The binder covered a mixed surface on a PIN domain-containing protein: helices and loops carrying several acidic side chains, a tryptophan, and a glycine-containing stretch with accessible backbone.

Target sequence: MSLLLDTHVILWWLTDDPALGADLRDRLDHDPDVYVSSASIWEIAMKQASGKLAGPADLPERVVGSGFLPLPIDARHTIEAARLPSIHRDPFDRILVAQARCEELTLVTRDPYCLRYDVAVLEL

The starting design, a 90-residue minibinder, met this surface mainly through its third helix, with further contacts from the first two.

Starting binder sequence: SMLEEFARIYKFAFEKGFEKMRRLVRAGKAPVNEEEYHAVAEEVVEEARKELGGLNKDQKRSVKRAVYRGAKRVWQPWLKRKRALGEVPN

A model of the two together, with the target as the first chain:
Amino acid sequence: MSLLLDTHVILWWLTDDPALGADLRDRLDHDPDVYVSSASIWEIAMKQASGKLAGPADLPERVVGSGFLPLPIDARHTIEAARLPSIHRDPFDRILVAQARCEELTLVTRDPYCLRYDVAVLEL
Amino acid sequence: SMLEEFARIYKFAFEKGFEKMRRLVRAGKAPVNEEEYHAVAEEVVEEARKELGGLNKDQKRSVKRAVYRGAKRVWQPWLKRKRALGEVPN
């Protein structure tokens, strides 16, 4: 199965945070079918600009350079995100759920609200 | 720039994995299971990291992902065909 990482999972992988767990960390280090969305890059950059996320100034670039497959946002993703039930209000998470549905990816997340959508989830 | 350097490193590592696996396939020595595939990929990771030299932690992790992807690009279609022909166990 092909994975799409939510933003927190990306950050946990990059920083070797124990929240990720050893098995998933090892899988993410070598599985070639793991995607990172432009939505997550945008979220990280915005949170740094607003002072809500600590880290090196080049953190978005480090995520891009990590070698995960890029997943750009297209019109289908944005239309799908806008039409999702109002379970989750965060536009970044809505885009991730929509992309996972549109591209038939398994979303990797700890967020229990994502389980309420019709989307494949690998819950942490 | 940092992004250009990551792209260069990634491309180099991807090509190392791809070419190593392609050589093994041509020599009749391709991995027949996941364990052998991982062993080949890890060997190429070590070689690529040494050849590039001076890599930081993030770059080393990117090299690993790139090598695995490059090797799998060759290996997975070959393995699928060999299993369909009964020449390698499922």

All structures and outcomes here were predicted computationally, and none was tested by experiment. Each mutant was built from and compared with the baseline, the best design up to that point.

## Mutant 1: position 26

Glutamate went in place of Arg26, a first-helix binder residue with no lasting target contact. The edit left predicted binding essentially unchanged and was not kept. Glu26 also stayed clear of the target, probably explaining why reversing the charge mattered little.

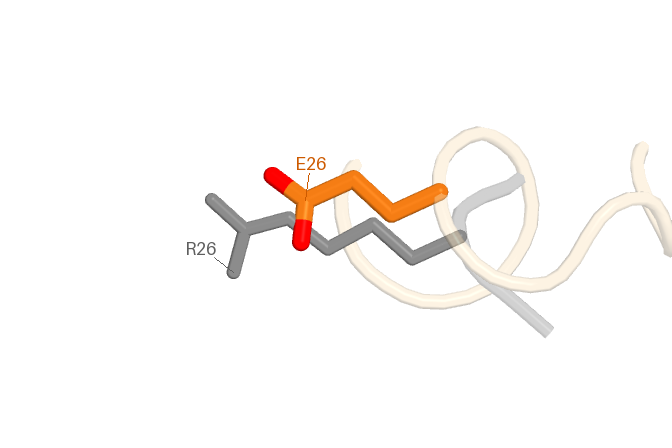
Glutamate in place of Arg26, with no target residue near enough to draw; close-ups show old side chains gray, new ones orange and target residues blue. Each close-up shows one of several predicted models, with close polar atoms joined by dashes; the description keeps to bonds found in a majority of the models.

## Mutant 2: positions 47 and 62

Arginine went in place of Glu47, off the interface on the second helix, and threonine in place of third-helix Ser62, which hydrogen-bonded to the backbone of target Gly65 and touched target Ser66. The predicted effect was stronger binding, and both edits entered the baseline.

Thr62 kept the hydrogen bond but not the Ser66 contact, Arg47 made no steady contact, and binder Arg61 gained a hydrogen bond to the backbone of target Leu14. Threonine retains serine's hydroxyl and its extra methyl may have adjusted the fit, but neither edit could be credited alone.

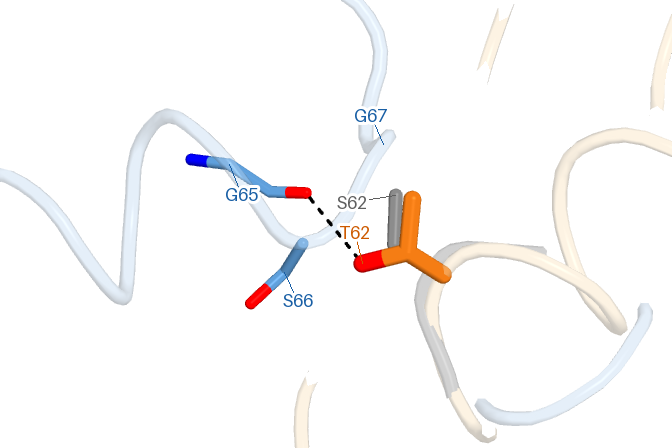
Threonine in place of Ser62, beside target Gly65, Ser66 and Gly67.

## Mutant 3: position 58

Tyrosine went in place of third-helix Asp58, which formed a salt bridge with target Arg62. The computed outcome was a greatly destabilized complex, and Asp58 stayed. The mutant could not be placed reliably on the target, perhaps because a bulky neutral ring could not replace the charge pair.

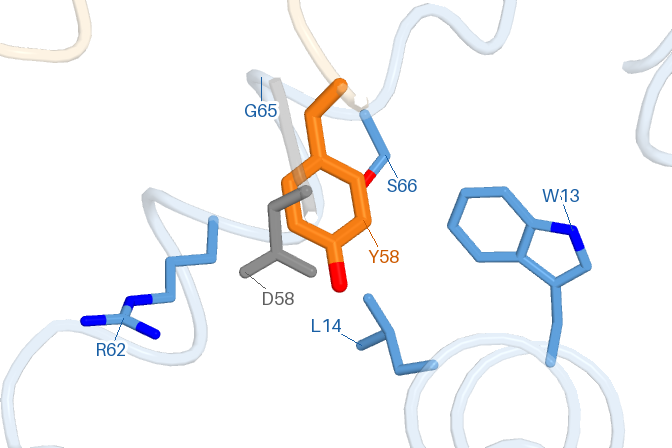
Tyrosine in place of Asp58, near target Trp13, Leu14 and Arg62.

## Mutant 4: position 69

Tryptophan went in place of third-helix Arg69, which rested against target Pro32 and Leu69. This mutant was predicted to bind far worse and was dropped. Its position on the target was uncertain; the rigid indole may have been hard to accommodate there.

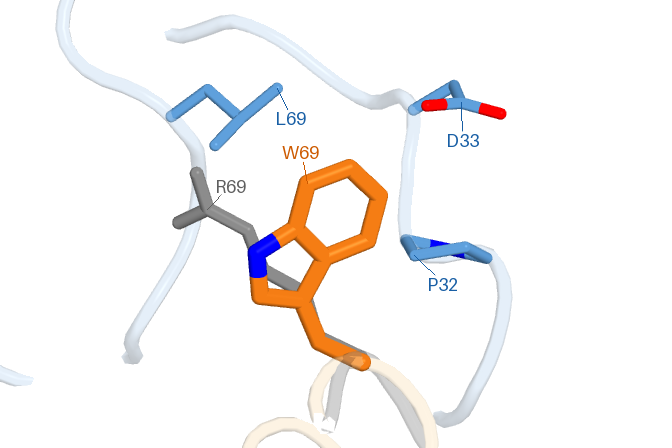
Tryptophan in place of Arg69, overlaid on the baseline pose near target Pro32, Asp33 and Leu69.

## Mutant 5: positions 65 and 68

The third helix took valine in place of Arg65 and leucine in place of Tyr68. Arg65 lay against target Trp13, Gly67 and Phe68 and hydrogen-bonded to the target backbone at Leu28 and Asp31, while Tyr68 touched target His30. The pair sharply weakened predicted binding and was discarded.

No dependable arrangement emerged. Valine has neither arginine's reach nor its hydrogen-bond donors, a plausible cause, though losing the aromatic ring may also have mattered.

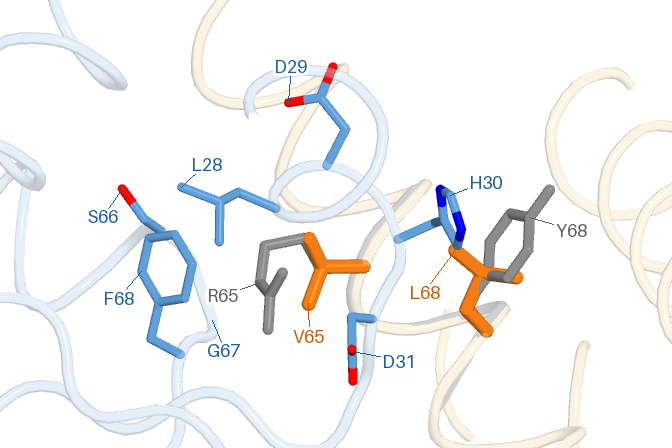
Valine in place of Arg65 and leucine in place of Tyr68, overlaid on the baseline pose near target Leu28, His30 and Asp31.

## Mutant 6: positions 65 and 69

Alanine went in place of the backbone-binding Arg65, and glutamate in place of Arg69, which touched target Pro32 and Leu69. The expected effect was much weaker binding, so the baseline stood. Contacts could not be assigned with confidence. Removing two positive charges and adding a negative one probably suited this acidic region poorly.

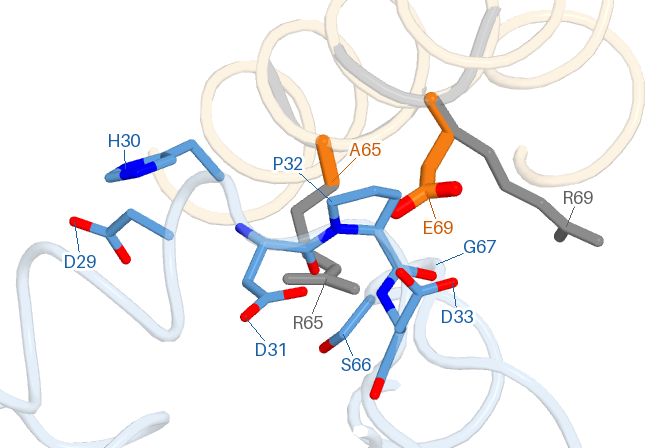
Alanine in place of Arg65 and glutamate in place of Arg69, overlaid on the baseline pose near target Asp31, Pro32 and Asp33.

## Mutant 7: position 57

Arginine went in place of third-helix Lys57, the salt-bridge partner of target Asp16. The computed outcome was a more stable complex, and this became the baseline. Arg57 kept the bridge and added a hydrogen bond to the backbone of target Leu14. In this setting, its branched guanidinium group may have helped by serving both partners.

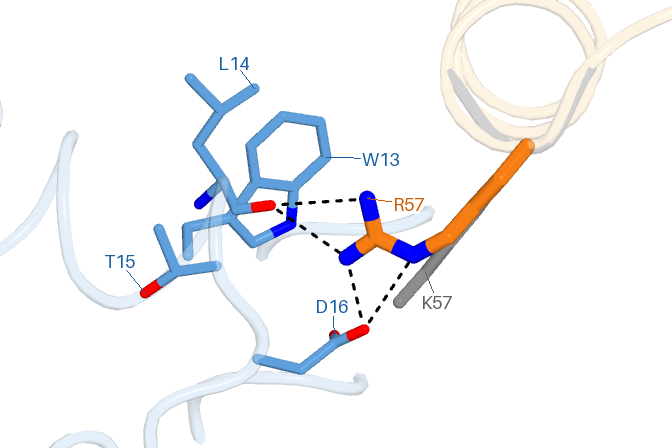
Arginine in place of Lys57, beside target Leu14 and Asp16.

## Mutant 8: position 61

Asparagine went in place of third-helix Arg61, which leaned on target Trp13, hydrogen-bonded to its backbone and formed salt bridges with target Asp16 and Asp29. The interface was predicted to bind far worse, and Arg61 stayed.

No clear binding mode remained. Short, neutral asparagine could not bridge both aspartates, which likely outweighed any relief from repulsion by nearby target Arg25.

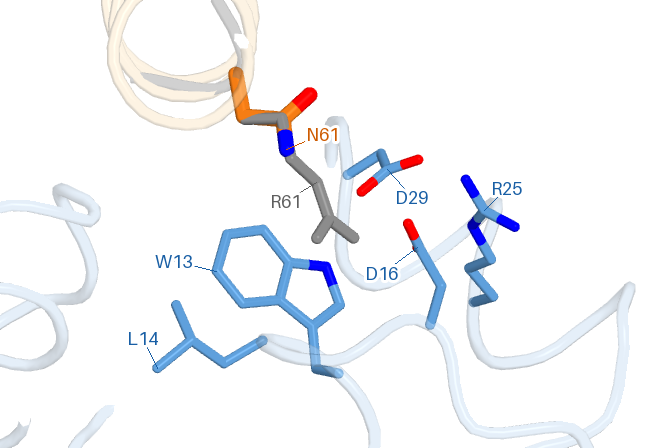
Asparagine in place of Arg61, overlaid on the baseline pose near target Trp13, Asp16, Arg25 and Asp29.

## Mutant 9: positions 64 and 65

Threonine went in place of Lys64, which touched target Asp29, and methionine in place of Arg65, then hydrogen-bonded to the target backbone at Leu28, Asp31 and Gly67. The edits greatly weakened modelled binding and were dropped. The placement was unreliable. Methionine offers length without hydrogen-bond donors, a possible cause that could not be separated from losing Lys64.

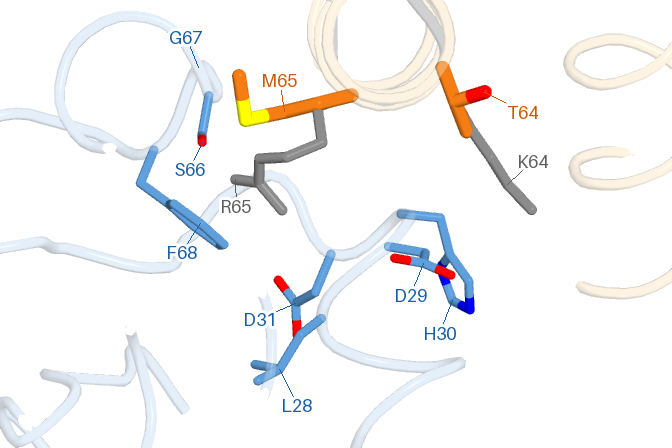
Threonine in place of Lys64 and methionine in place of Arg65, overlaid on the baseline pose near target Asp29, Asp31 and Gly67.

## Mutant 10: position 32

Arginine went in place of Val32, a binder loop residue without a steady target partner. Predicted binding became neither stronger nor weaker, and the baseline stood. Arg32 found no partner either, suggesting that extra positive charge alone offered little.

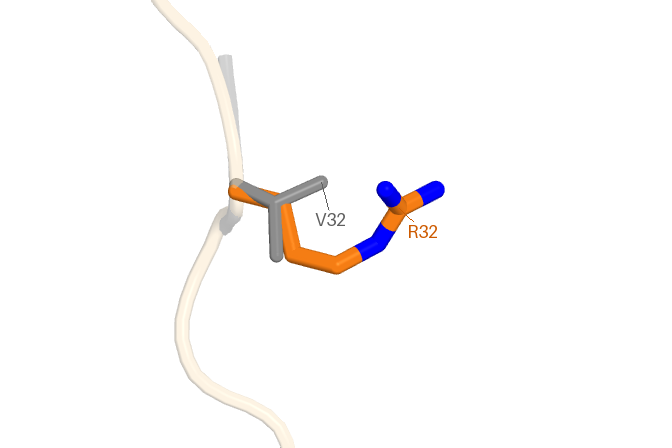
Arginine in place of Val32, with no target residue close enough to show.

## Mutant 11: position 69

Alanine went in place of Arg69, which touched target Pro32 and Leu69 and by now hydrogen-bonded to the Pro32 backbone. The modelled outcome was a strongly destabilized complex, and the mutant was set aside. It gave no trustworthy pose. This particular baseline may have depended on those contacts.

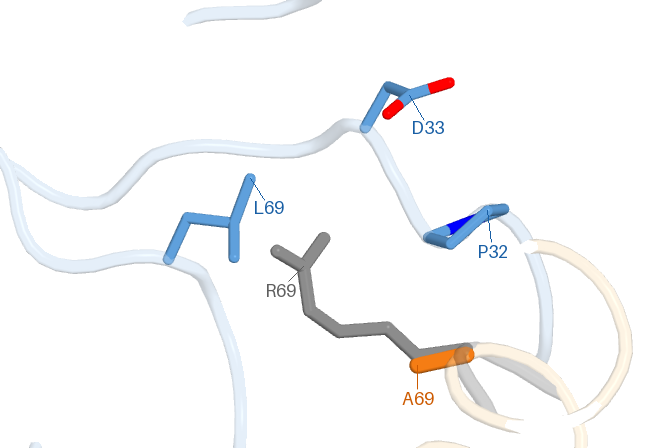
Alanine in place of Arg69, overlaid on the baseline pose near target Pro32 and Leu69.

## Mutant 12: positions 10 and 38

Histidine went in place of first-helix Tyr10, which touched target Gly67, and isoleucine in place of second-helix His38, which touched target His30. This mutant was predicted to bind worse and was not kept. Both new side chains only grazed those partners, so looser packing was a likely cause, with each edit's share unclear.

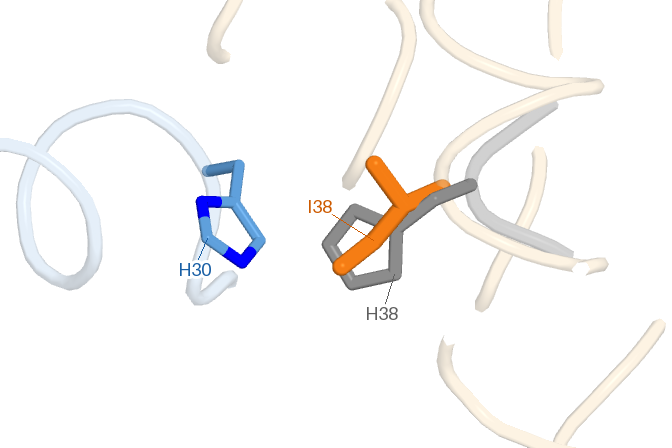
Isoleucine in place of His38, beside target His30.

## Mutant 13: positions 3 and 76

Asparagine went in place of first-helix Leu3, which sat against target Glu61 and Val64, and histidine in place of third-helix Gln76, outside the interface. Together they severely weakened predicted binding and were discarded.

Asn3 still touched Glu61 but lost Val64, while His76 made no steady contact. The lost hydrophobic packing seemed the likelier cause, although neither edit was tested alone.

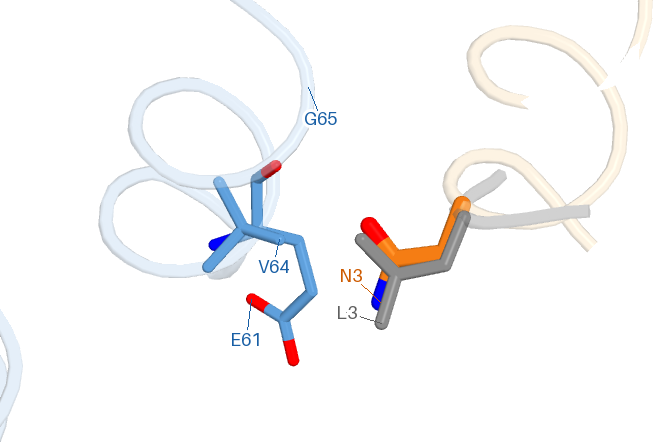
Asparagine in place of Leu3, near target Glu61 and Val64.

## Mutant 14: position 6

Aspartate went in place of first-helix Phe6, which lay over target Gly65. The expected effect was far weaker binding, and Phe6 stayed. No convincing pose emerged. Glycine leaves room for a ring to settle against the backbone, where a small charged group would probably pack poorly and be costly to bury.

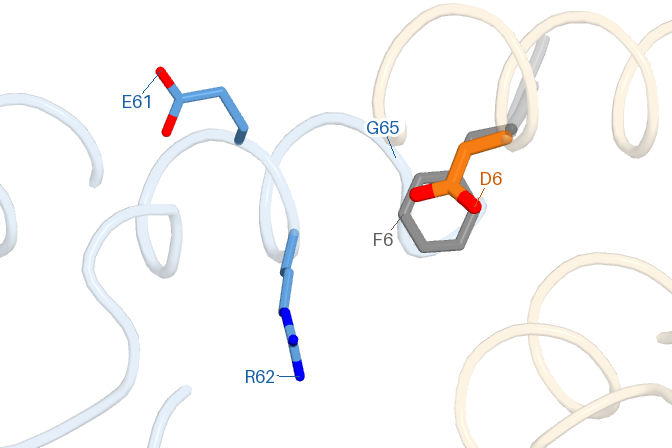
Aspartate in place of Phe6, near target Glu61, Arg62 and Gly65.

## Mutant 15: position 65

Histidine went in place of Arg65, which linked the target backbone at Leu28, Asp31 and Gly67. The computed outcome was a much less stable complex, and the baseline stood. The binder's placement was again uncertain. This single edit isolated Arg65's importance, histidine probably being too short to span those backbone groups.

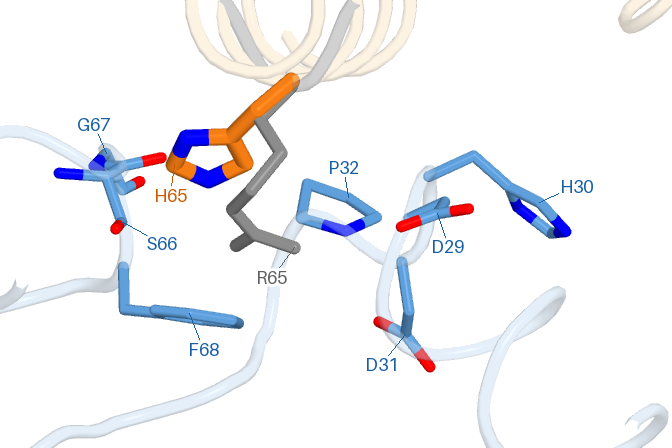
Histidine in place of Arg65, overlaid on the baseline pose near target Asp31, Gly67 and Phe68.

## Mutant 16: positions 57 and 69

Lysine went in place of Arg57, which engaged target Leu14 and Asp16, and alanine in place of Arg69, which engaged target Pro32 and Leu69. The interface was predicted to bind better, and both edits were carried forward.

Lys57 kept only the Asp16 salt bridge, Ala69 scarcely reached Pro32, and binder Arg65 gained a hydrogen bond to the backbone of target Ser66. Ala69 had fared very badly alongside Arg57, so its effect apparently depended on position 57. The contacts did not explain why.

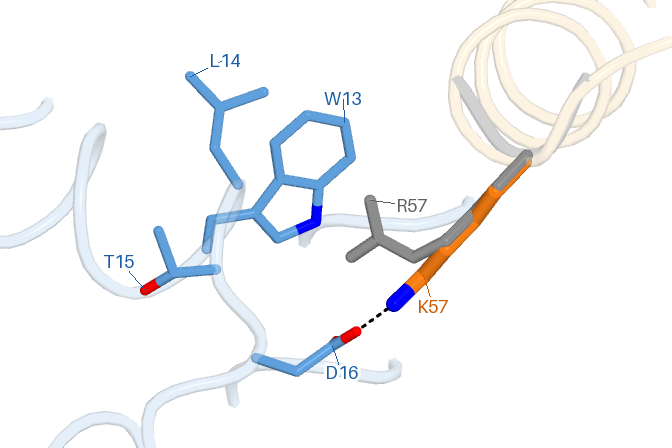
Lysine in place of Arg57, beside target Leu14 and Asp16.

## Mutant 17: position 72

Tyrosine went in place of third-helix Lys72, which touched target Pro32 and formed a salt bridge with target Asp33. The edit strengthened predicted binding and joined the baseline.

Tyr72 kept the Pro32 contact without the salt bridge, and binder Arg65 lost its bond to target Ser66. Aromatic rings often stack well against proline, which may have outweighed those losses.

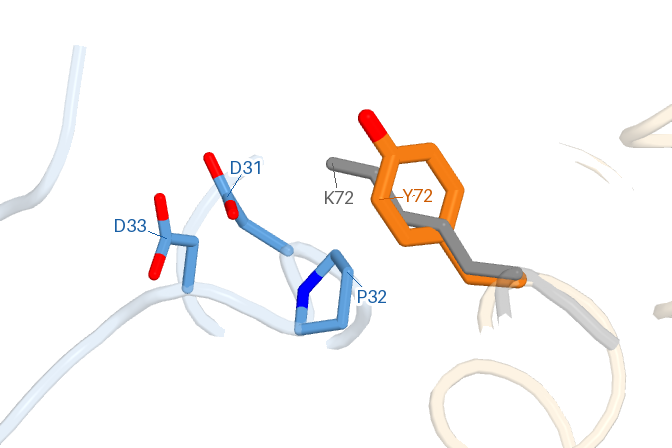
Tyrosine in place of Lys72, beside target Asp31, Pro32 and Asp33.

## Mutant 18: positions 10 and 76

Histidine went in place of Tyr10, which touched target Gly67, and arginine in place of Gln76, which had no steady partner. Expected binding was neither stronger nor weaker, and neither edit was kept. His10 only brushed Gly67, and Arg76 stayed unengaged. This hinted that the His38 edit mattered more in mutant 12, though the baselines differed.

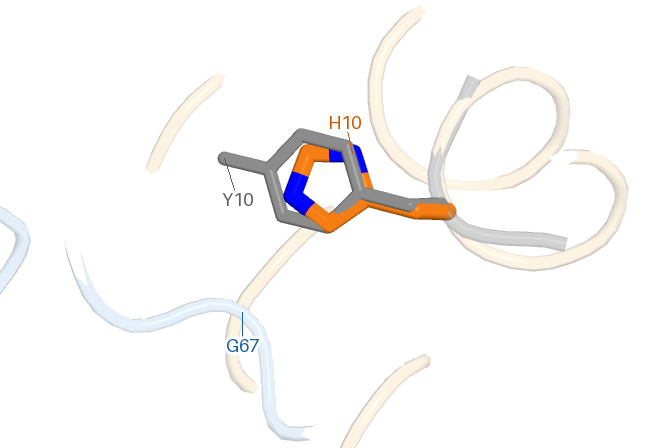
Histidine in place of Tyr10, beside target Gly67.

## What the predictions favored

Mutant 17 was best overall, with a confidently modelled interface and far better predicted binding than the start. It differed by Arg47, Thr62, Ala69 and Tyr72.

Final binder sequence: SMLEEFARIYKFAFEKGFEKMRRLVRAGKAPVNEEEYHAVAEEVVERARKELGGLNKDQKRTVKRAVYAGAYRVWQPWLKRKRALGEVPN

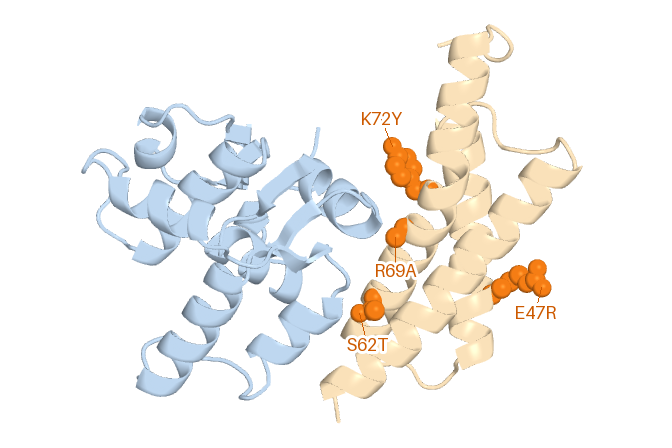
The final complex, with the target pale blue, the binder pale orange and side chains that differ from the start as orange spheres.

The predictions favored two central arginines on the binder's third helix: Arg61 to bridge target Asp16 and Asp29, and Arg65 to hydrogen-bond to the target backbone, both resting against target Trp13. Around them, the preferred binder had an acid at 58 for target Arg62, a positive charge at 57 for target Asp16, a small hydroxyl side chain at 62 for target Gly65, and an aromatic ring at 72 for target Pro32. Hydrophobic Leu3 and Phe6 covered target Val64 and Gly65, while binder His38 and Tyr68 met target His30.

The predictions disfavored shortening either central arginine, replacing Asp58 with a bulky ring, or making the first helix's hydrophobic contacts polar. Binder position 69 fared poorly with tryptophan, and alanine there was favored with Lys57 but not Arg57, so those two positions were best judged together.